This site on a transcriptional regulator asks a binder to cover a largely nonpolar stretch of helical surface while accommodating the charged side chains around it. Covering hydrocarbon is generally favorable, but taking water away from a charge is costly unless a partner replaces it. The binder here is a nanobody (VHH). All structures are computed models, and the outcomes drawn from them are predictions, not measurements.

Target sequence: MGISQTLKALADPVRRGILEMLKHGPKSAGEIAQAFELTPATVSYHLSQLKKAGLLIEEKQKNFIYYSLDVTVFEEILAWFQSLGGGNENEKK

Starting nanobody: QLQLVESGGGLVQAGGSMRLSCAASRNMDDDLMGWHRQAPGKQRELVAKIISDVTIYADSVKGRFTISRDNTKNTVYLQMNSLKVEDTAVYYCAAYDGFTEDRYWGQGTQVTVSS

Folding the sequences together gives this model.
């Protein structure tokens, strides 16, 4: 279980902000950089941290890579929190 | 089509506090809102951003400034505490619409911190 890696990725407010924006649909690194007014290097770093944590899906479209949320990791985290609060530990879906 | 109107700027002594407001002409609950500033002879720089309940701050203002929003009034605030002379700038409200990817700016409000 990569819960520690995922929680570390979520601790950074810039990375959480990027995730909030991706709720509106897929974005390229360039679009994210423009929105948050970050350098391409900074955005690339944050996207790599989110990807390593399993929070993003990459899709190539022509010459661009688009990033979207991978909701399956969020379901795993939610299930973990529910298990701490006495939730259904047998529910996986 | 989106209008942003800043208010609340003025003159304040170092160590003092001031709150800026930015009223938006439409609901901005899911948009990336923020404040930037530009001091004389310097480039415009990020001060703070807010999207949903996530806040992001420049290192120079962390612990002193707080960005917040009132969704019922379509208004974003910047509470500035422990003001320093180097905080003197024109402060701009900005919005980024995540659906259209359009960016909007207010006209700016002057903040002057005297020693």
């Amino acid at each position: 279980m990569g819960i520690s890696q995922t929680l570390k990725a979520l601790a950074d407010p810039v990375r959480r902000g990027i995730l909030e924006m991706l709720k509106h649909g897929p974005k390229s690194a360039g679009e994210i950089a423009q929105a948050f007014e970050l350098t391409p290097a900074t955005v690339s770093y944050h996207l790599s941290q989110l990807k390593k944590a399993g929070l993003l899906i990459e899709e190539k479209q022509k010459n661009f890579i688009y990033y979207s949320l991978d909701v399956t990791v969020f379901e795993e985290i939610l299930a973990w929190f529910q298990s701490l609060g006495g939730g259904n530990e047998n529910e996986k879906k | 089509q989106l209008q942003l109107v800043e208010s609340g700027g003025g003159l304040v002594q170092a160590g003092g506090s001031m709150r800026l407001s930015c009223a938006a002409s439409r609901n901005m609950d899911d948009d990336l809102m923020g404040w930037h500033r530009q001091a004389p002879g310097k480039q415009r720089e990020l001060v703070a951003k807010i999207i949903s309940d996530v806040t992001i701050y420049a290192d120079s203002v962390k612990g002193r400034f707080t960005i917040s929003r009132d969704n019922t009034k379509n208004t974003v605030y910047l509470q500035m505490n422990s003001l320093k002379v180097e905080d003197t700038a024109v402060y701009y409200c900005a919005a980024y619409d995540g659906f259209t990817e359009d960016r909007y700016w207010g006209q700016g409000t002057q903040v002057t911190v005297s020693s």

Residues are numbered sequentially along each chain, not by an antibody scheme. Each variant is made from, and compared with, the baseline, the best design up to that point.

## Variant 1: V54W

V54W, in CDR2, ranks far lower than the baseline. The binder's Val54 rests against a target helix at Pro13, Arg16, Gly17 and Glu20. With tryptophan, no reliable complex is modeled, probably because the indole is too large for so close a fit.

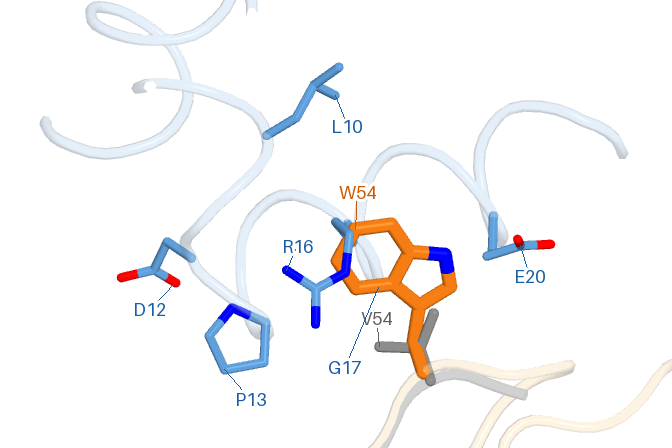
V54W is overlaid on the baseline pose, with the old side chain gray, the new one orange and target residues, including Pro13, Arg16, Gly17 and Glu20, blue. Dashes in these pictures mark polar contacts in a single prediction; some don't hold up in repeat predictions, and the text doesn't count them.

## Variant 2: I51K

I51K, also in CDR2, is predicted to be severely damaging. The binder's Ile51 covers target Gly17, Glu20 and Met21, whereas the lysine variant finds no convincing placement. Lysine could in principle pair with that glutamate, but burying its charge likely costs more.

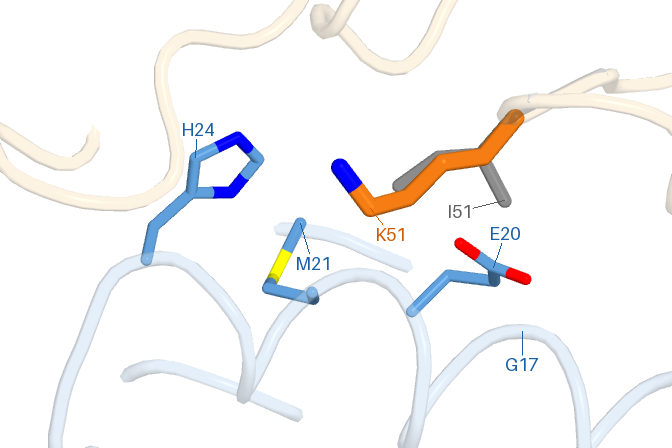
I51K is overlaid on the baseline pose beside target Gly17, Glu20, Met21 and His24.

## Variant 3: R103T

With R103T, in CDR3, the nanobody is predicted to bind much more weakly. Its Arg103 forms a salt bridge with target Glu37 and hydrogen bonds to the backbone of target Gln34 and Ala35. Threonine has neither the charge nor the reach, which may be why the docking becomes uncertain.

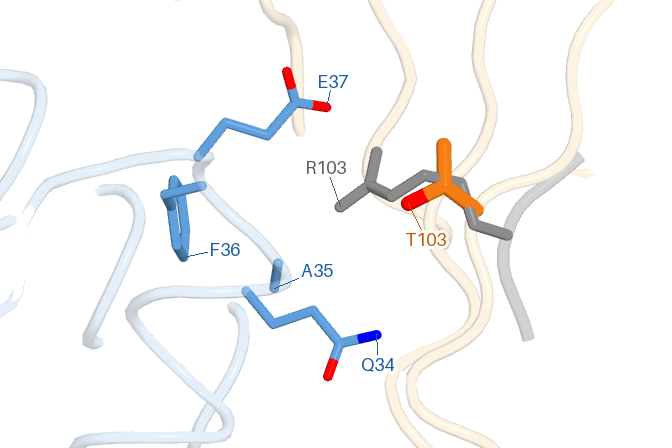
R103T is superposed on the baseline pose near target Gln34, Ala35 and Glu37.

## Variant 4: I56N

I56N ranks far lower. In CDR2, Ile56 meets a nonpolar patch formed by target Pro13, Val14 and Phe36. Asparagine is similar in size but polar, and no dependable pose results, suggesting that the patch wants hydrocarbon.

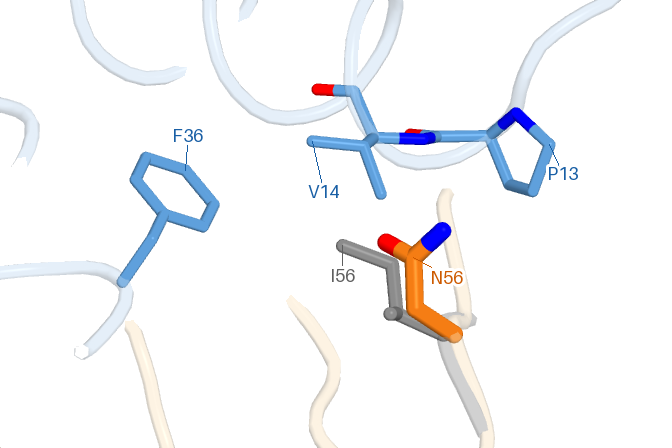
I56N is overlaid on the baseline pose beside target Pro13, Val14 and Phe36.

## Variant 5: I56Q

I56Q is predicted to be highly damaging too. Glutamine offers the same patch a longer side chain, yet the binder again lacks a clear placement. The two amides together point to polarity, more than length, as the problem.

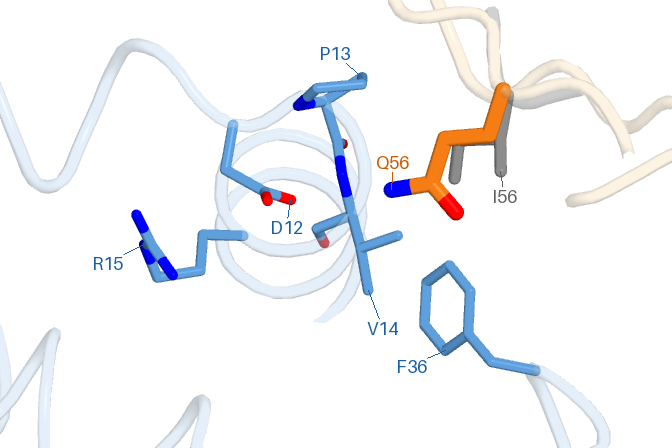
I56Q is superposed on the baseline pose near target Pro13, Val14 and Phe36.

## Variant 6: Y96R

The CDR3 edit Y96R ranks far below the baseline. The binder's Tyr96 lies against target Met21 and Ala35. Arginine yields no trustworthy complex, plausibly because a flexible, charged side chain suits these nonpolar neighbors poorly.

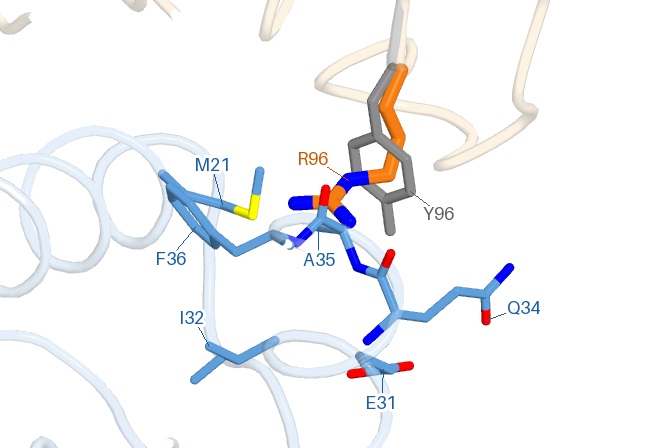
Y96R is overlaid on the baseline pose among target Met21, Glu31, Gln34 and Ala35.

## Variant 7: Y96F

Y96F is predicted to bind far more weakly. Phenylalanine retains the ring and lacks only the hydroxyl, yet the pose becomes unreliable. The hydroxyl therefore seems to matter, although the binder's Tyr96 shows no hydrogen bond to the target that would explain why.

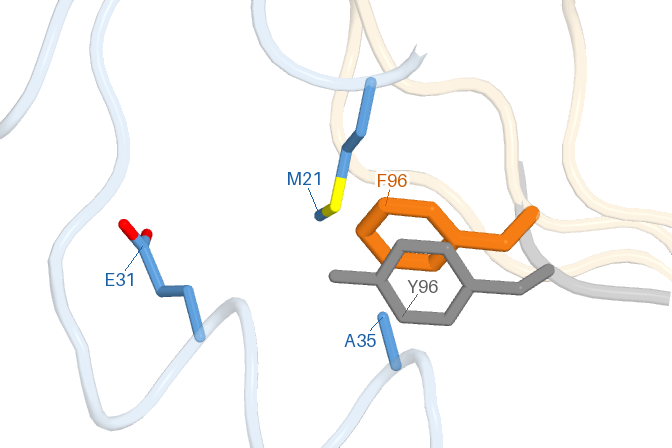
Y96F is shown with target Met21, Glu31 and Ala35.

## Variant 8: F99Y

F99Y, in CDR3, ranks higher and becomes the baseline. Both rings lean on target His24, while elsewhere binder Val54 and Arg103 lose their packing with target Glu20 and Glu37, respectively. A more polar ring may suit the histidine, but the contacts do not account for the gain.

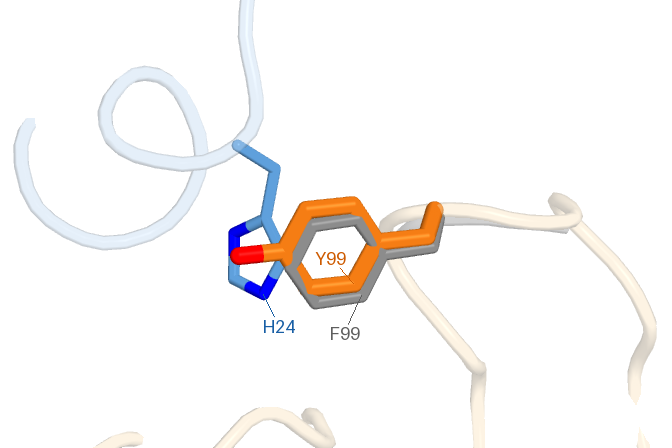
F99Y is shown beside target His24.

## Variant 9: D30H+G98L

D30H+G98L is predicted to bind more tightly, and both edits are carried forward. In CDR1, Asp30 makes a backbone hydrogen bond to target His24, which His30 only grazes. In CDR3, Leu98 keeps glycine's backbone hydrogen bond to target Lys27 and adds packing against target Met21 and His24.

Elsewhere, binder Tyr99 gains a hydrogen bond to target His24, and the packing lost with F99Y returns. Binder Leu32 and Tyr96 let go of target Met21, and binder Glu101 loses a salt bridge to target Lys27. Leucine's added nonpolar contact is a plausible cause of the gain, but neither edit is tested alone.

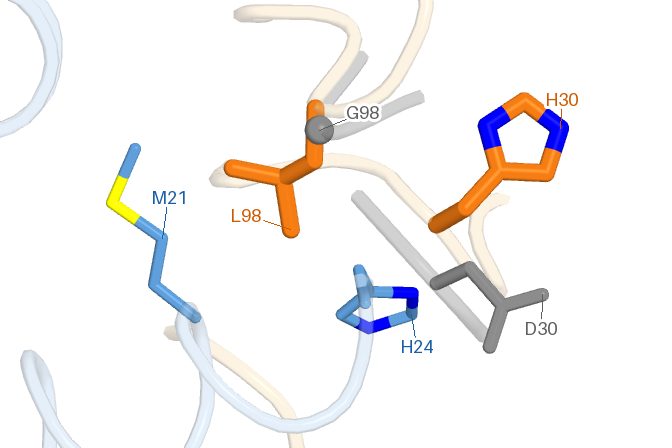
D30H+G98L is shown with target Met21 and His24.

## Variant 10: R103S

R103S ranks far lower. Serine makes no lasting contact with the target, so the arginine's salt bridge to target Glu37 and hydrogen bond to the Gln34 backbone disappear. Binder Glu101 regains its salt bridge with target Lys27, apparently too little to compensate.

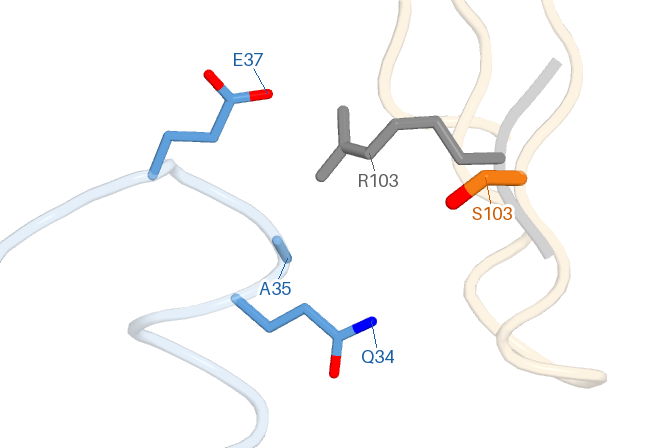
R103S is shown with target Gln34, Ala35 and Glu37.

## Variant 11: S52F+R103N

Together, S52F+R103N are predicted to be very damaging. In the baseline, Ser52 of CDR2 sits against target Glu20 and Arg103 of CDR3 holds target Gln34 and Glu37, but the variant cannot be placed with confidence. Losing the arginine could suffice, so the effect of S52F remains unknown.

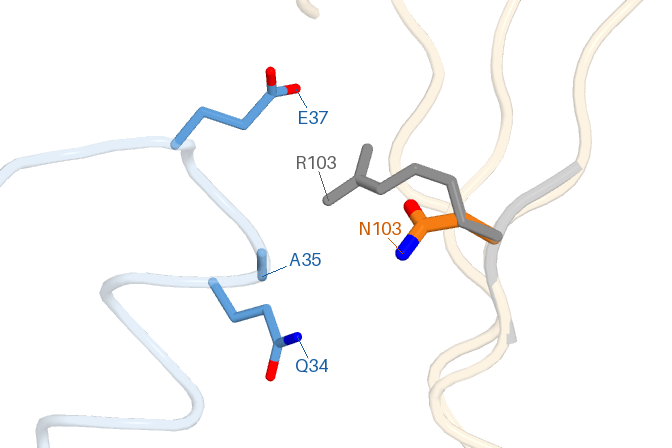
R103N is overlaid on the baseline pose beside target Gln34, Ala35 and Glu37.

## Variant 12: H30Y

H30Y, in CDR1, ranks lower. Tyrosine settles against target His24, which the histidine only brushes, so the added contact does not explain the result. One possibility is crowding, since binder Leu98 and Tyr99 already engage that residue.

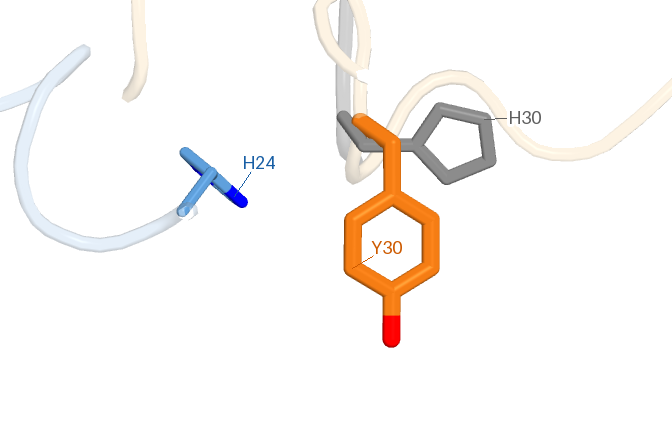
H30Y is shown beside target His24.

## Variant 13: L32H+Y99F

L32H+Y99F is predicted to bind much more weakly, and gives no credible pose. The first edit puts a polar ring where Leu32 of CDR1 meets target Phe36. The second removes the hydroxyl from binder Tyr99, which hydrogen bonds to target His24. Either could contribute, and their shares cannot be separated.

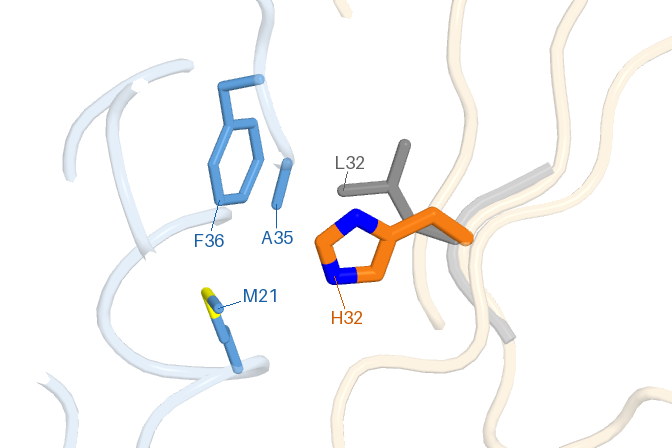
L32H is superposed on the baseline pose near target Met21, Ala35 and Phe36.

## Variant 14: R103W

R103W ranks far below the baseline. No reliable complex emerges once tryptophan replaces the partner of target Glu37. A large neutral side chain thus serves no better than small ones, suggesting that arginine's charge and hydrogen bonding are what count.

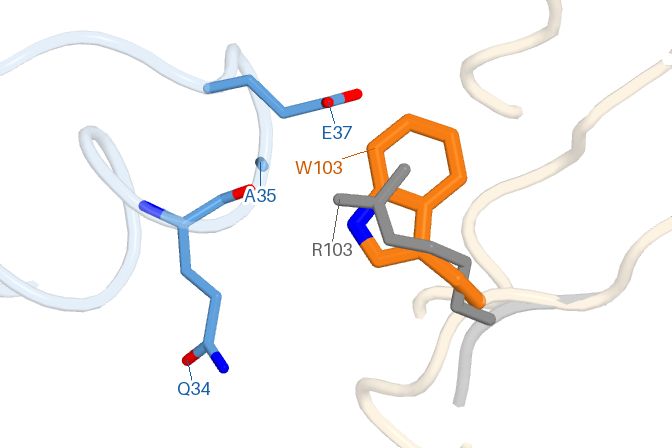
R103W is overlaid on the baseline pose near target Gln34, Ala35 and Glu37.

## Variant 15: T55D

T55D is predicted to be tolerated, ranking about level with the baseline, and is not kept. Threonine and aspartate both merely skim target Pro13, so the new charge in CDR2 probably stays in water.

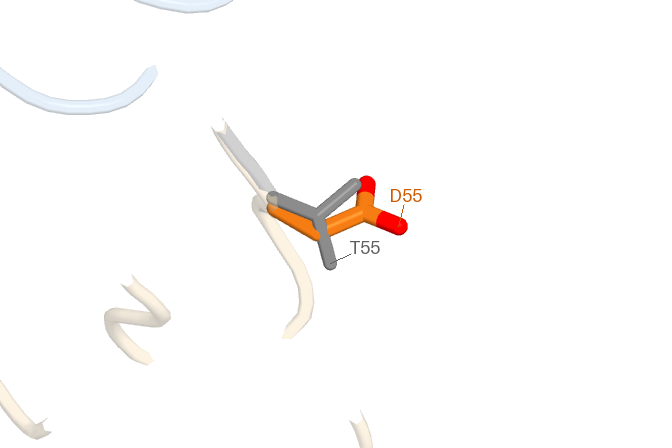
T55D is shown with no target residue near enough to draw.

## Variant 16: E101S

E101S, in CDR3, is predicted to be advantageous and joins the baseline. The binder's Glu101 presses against target Glu31, bringing two negative charges together. Serine is short and neutral, with only glancing contact to target Glu31 and Gln34, so relief of repulsion is the likely benefit.

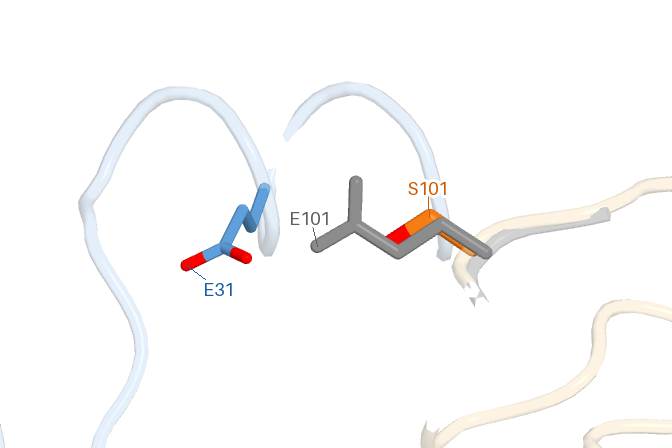
E101S is shown beside target Glu31.

## Variant 17: L98D

With L98D, the design ranks lower. Aspartate keeps the backbone hydrogen bond to target Lys27 and adds a salt bridge to it, but gives up leucine's packing against target Met21 and His24. Among other shifts, binder Tyr96 and His30 pick up those two residues, while binder Tyr99 stops packing against the histidine. Nonpolar cover from this position appears to be worth more than the ion pair.

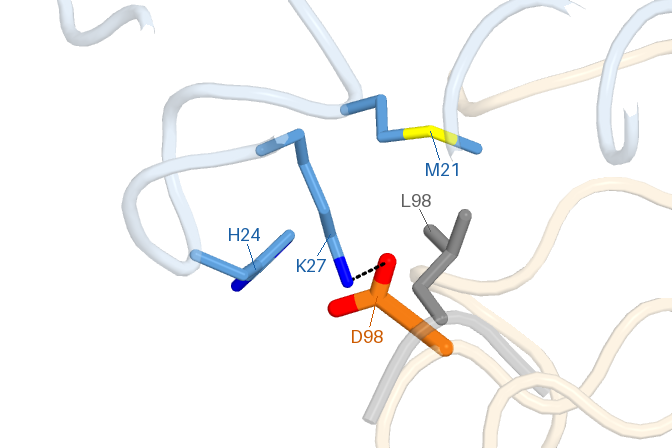
L98D is shown with target Met21, His24 and Lys27.

## Variant 18: M28I

M28I leaves the ranking essentially unchanged, and the baseline stands. Neither side chain at this CDR1 position makes steady contact with the target, which fits a neutral result, although binder Val54 loses its packing with target Glu20.

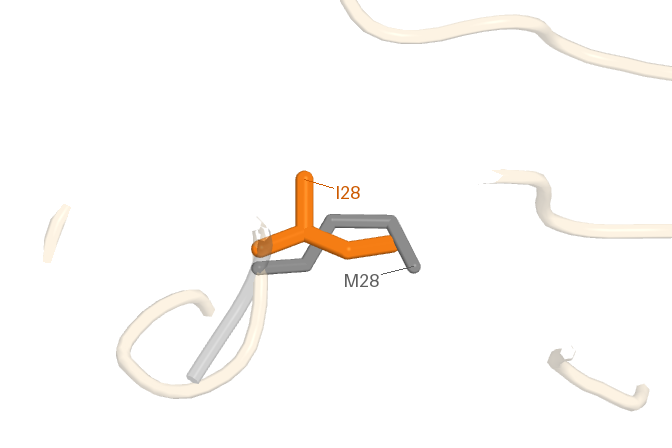
M28I is shown with no target residue close enough to appear.

## The best-ranked design

The best design is variant 16, which carries D30H+G98L+F99Y+E101S. It ranks far higher than the start, and its interface is modeled with confidence.

Final nanobody: QLQLVESGGGLVQAGGSMRLSCAASRNMDHDLMGWHRQAPGKQRELVAKIISDVTIYADSVKGRFTISRDNTKNTVYLQMNSLKVEDTAVYYCAAYDLYTSDRYWGQGTQVTVSS

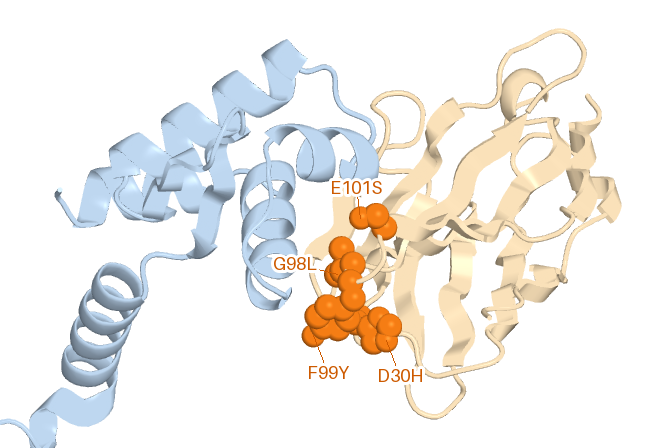
The final complex has the target in pale blue and the binder in pale orange, with side chains that differ from the start as orange spheres.

## What this target wants from a binder

The predictions favor aliphatic side chains over the target's nonpolar surface. Binder Ile51 and Val54 cover the helix around target Gly17, binder Ile56 and Leu32 meet target Phe36, and binder Leu98 spans target Met21 and His24. Tyrosine is preferred to phenylalanine at binder position 96, against target Gln34 and Ala35, and at 99, against target His24.

Among the charges, the clearest preference is for arginine at binder position 103. It reaches the target backbone and pairs with target Glu37, which binder His36 and Lys49, both untested, also engage. Binder position 101 does better small and neutral than acidic, while peripheral positions 28 and 55 tolerate the edits tried.

The models argue against replacing the binder's Arg103 or Tyr96, placing large rings at 54 or tyrosine at 30, and putting charged or polar groups at 51, 56 or 98, even where a salt bridge seems within reach.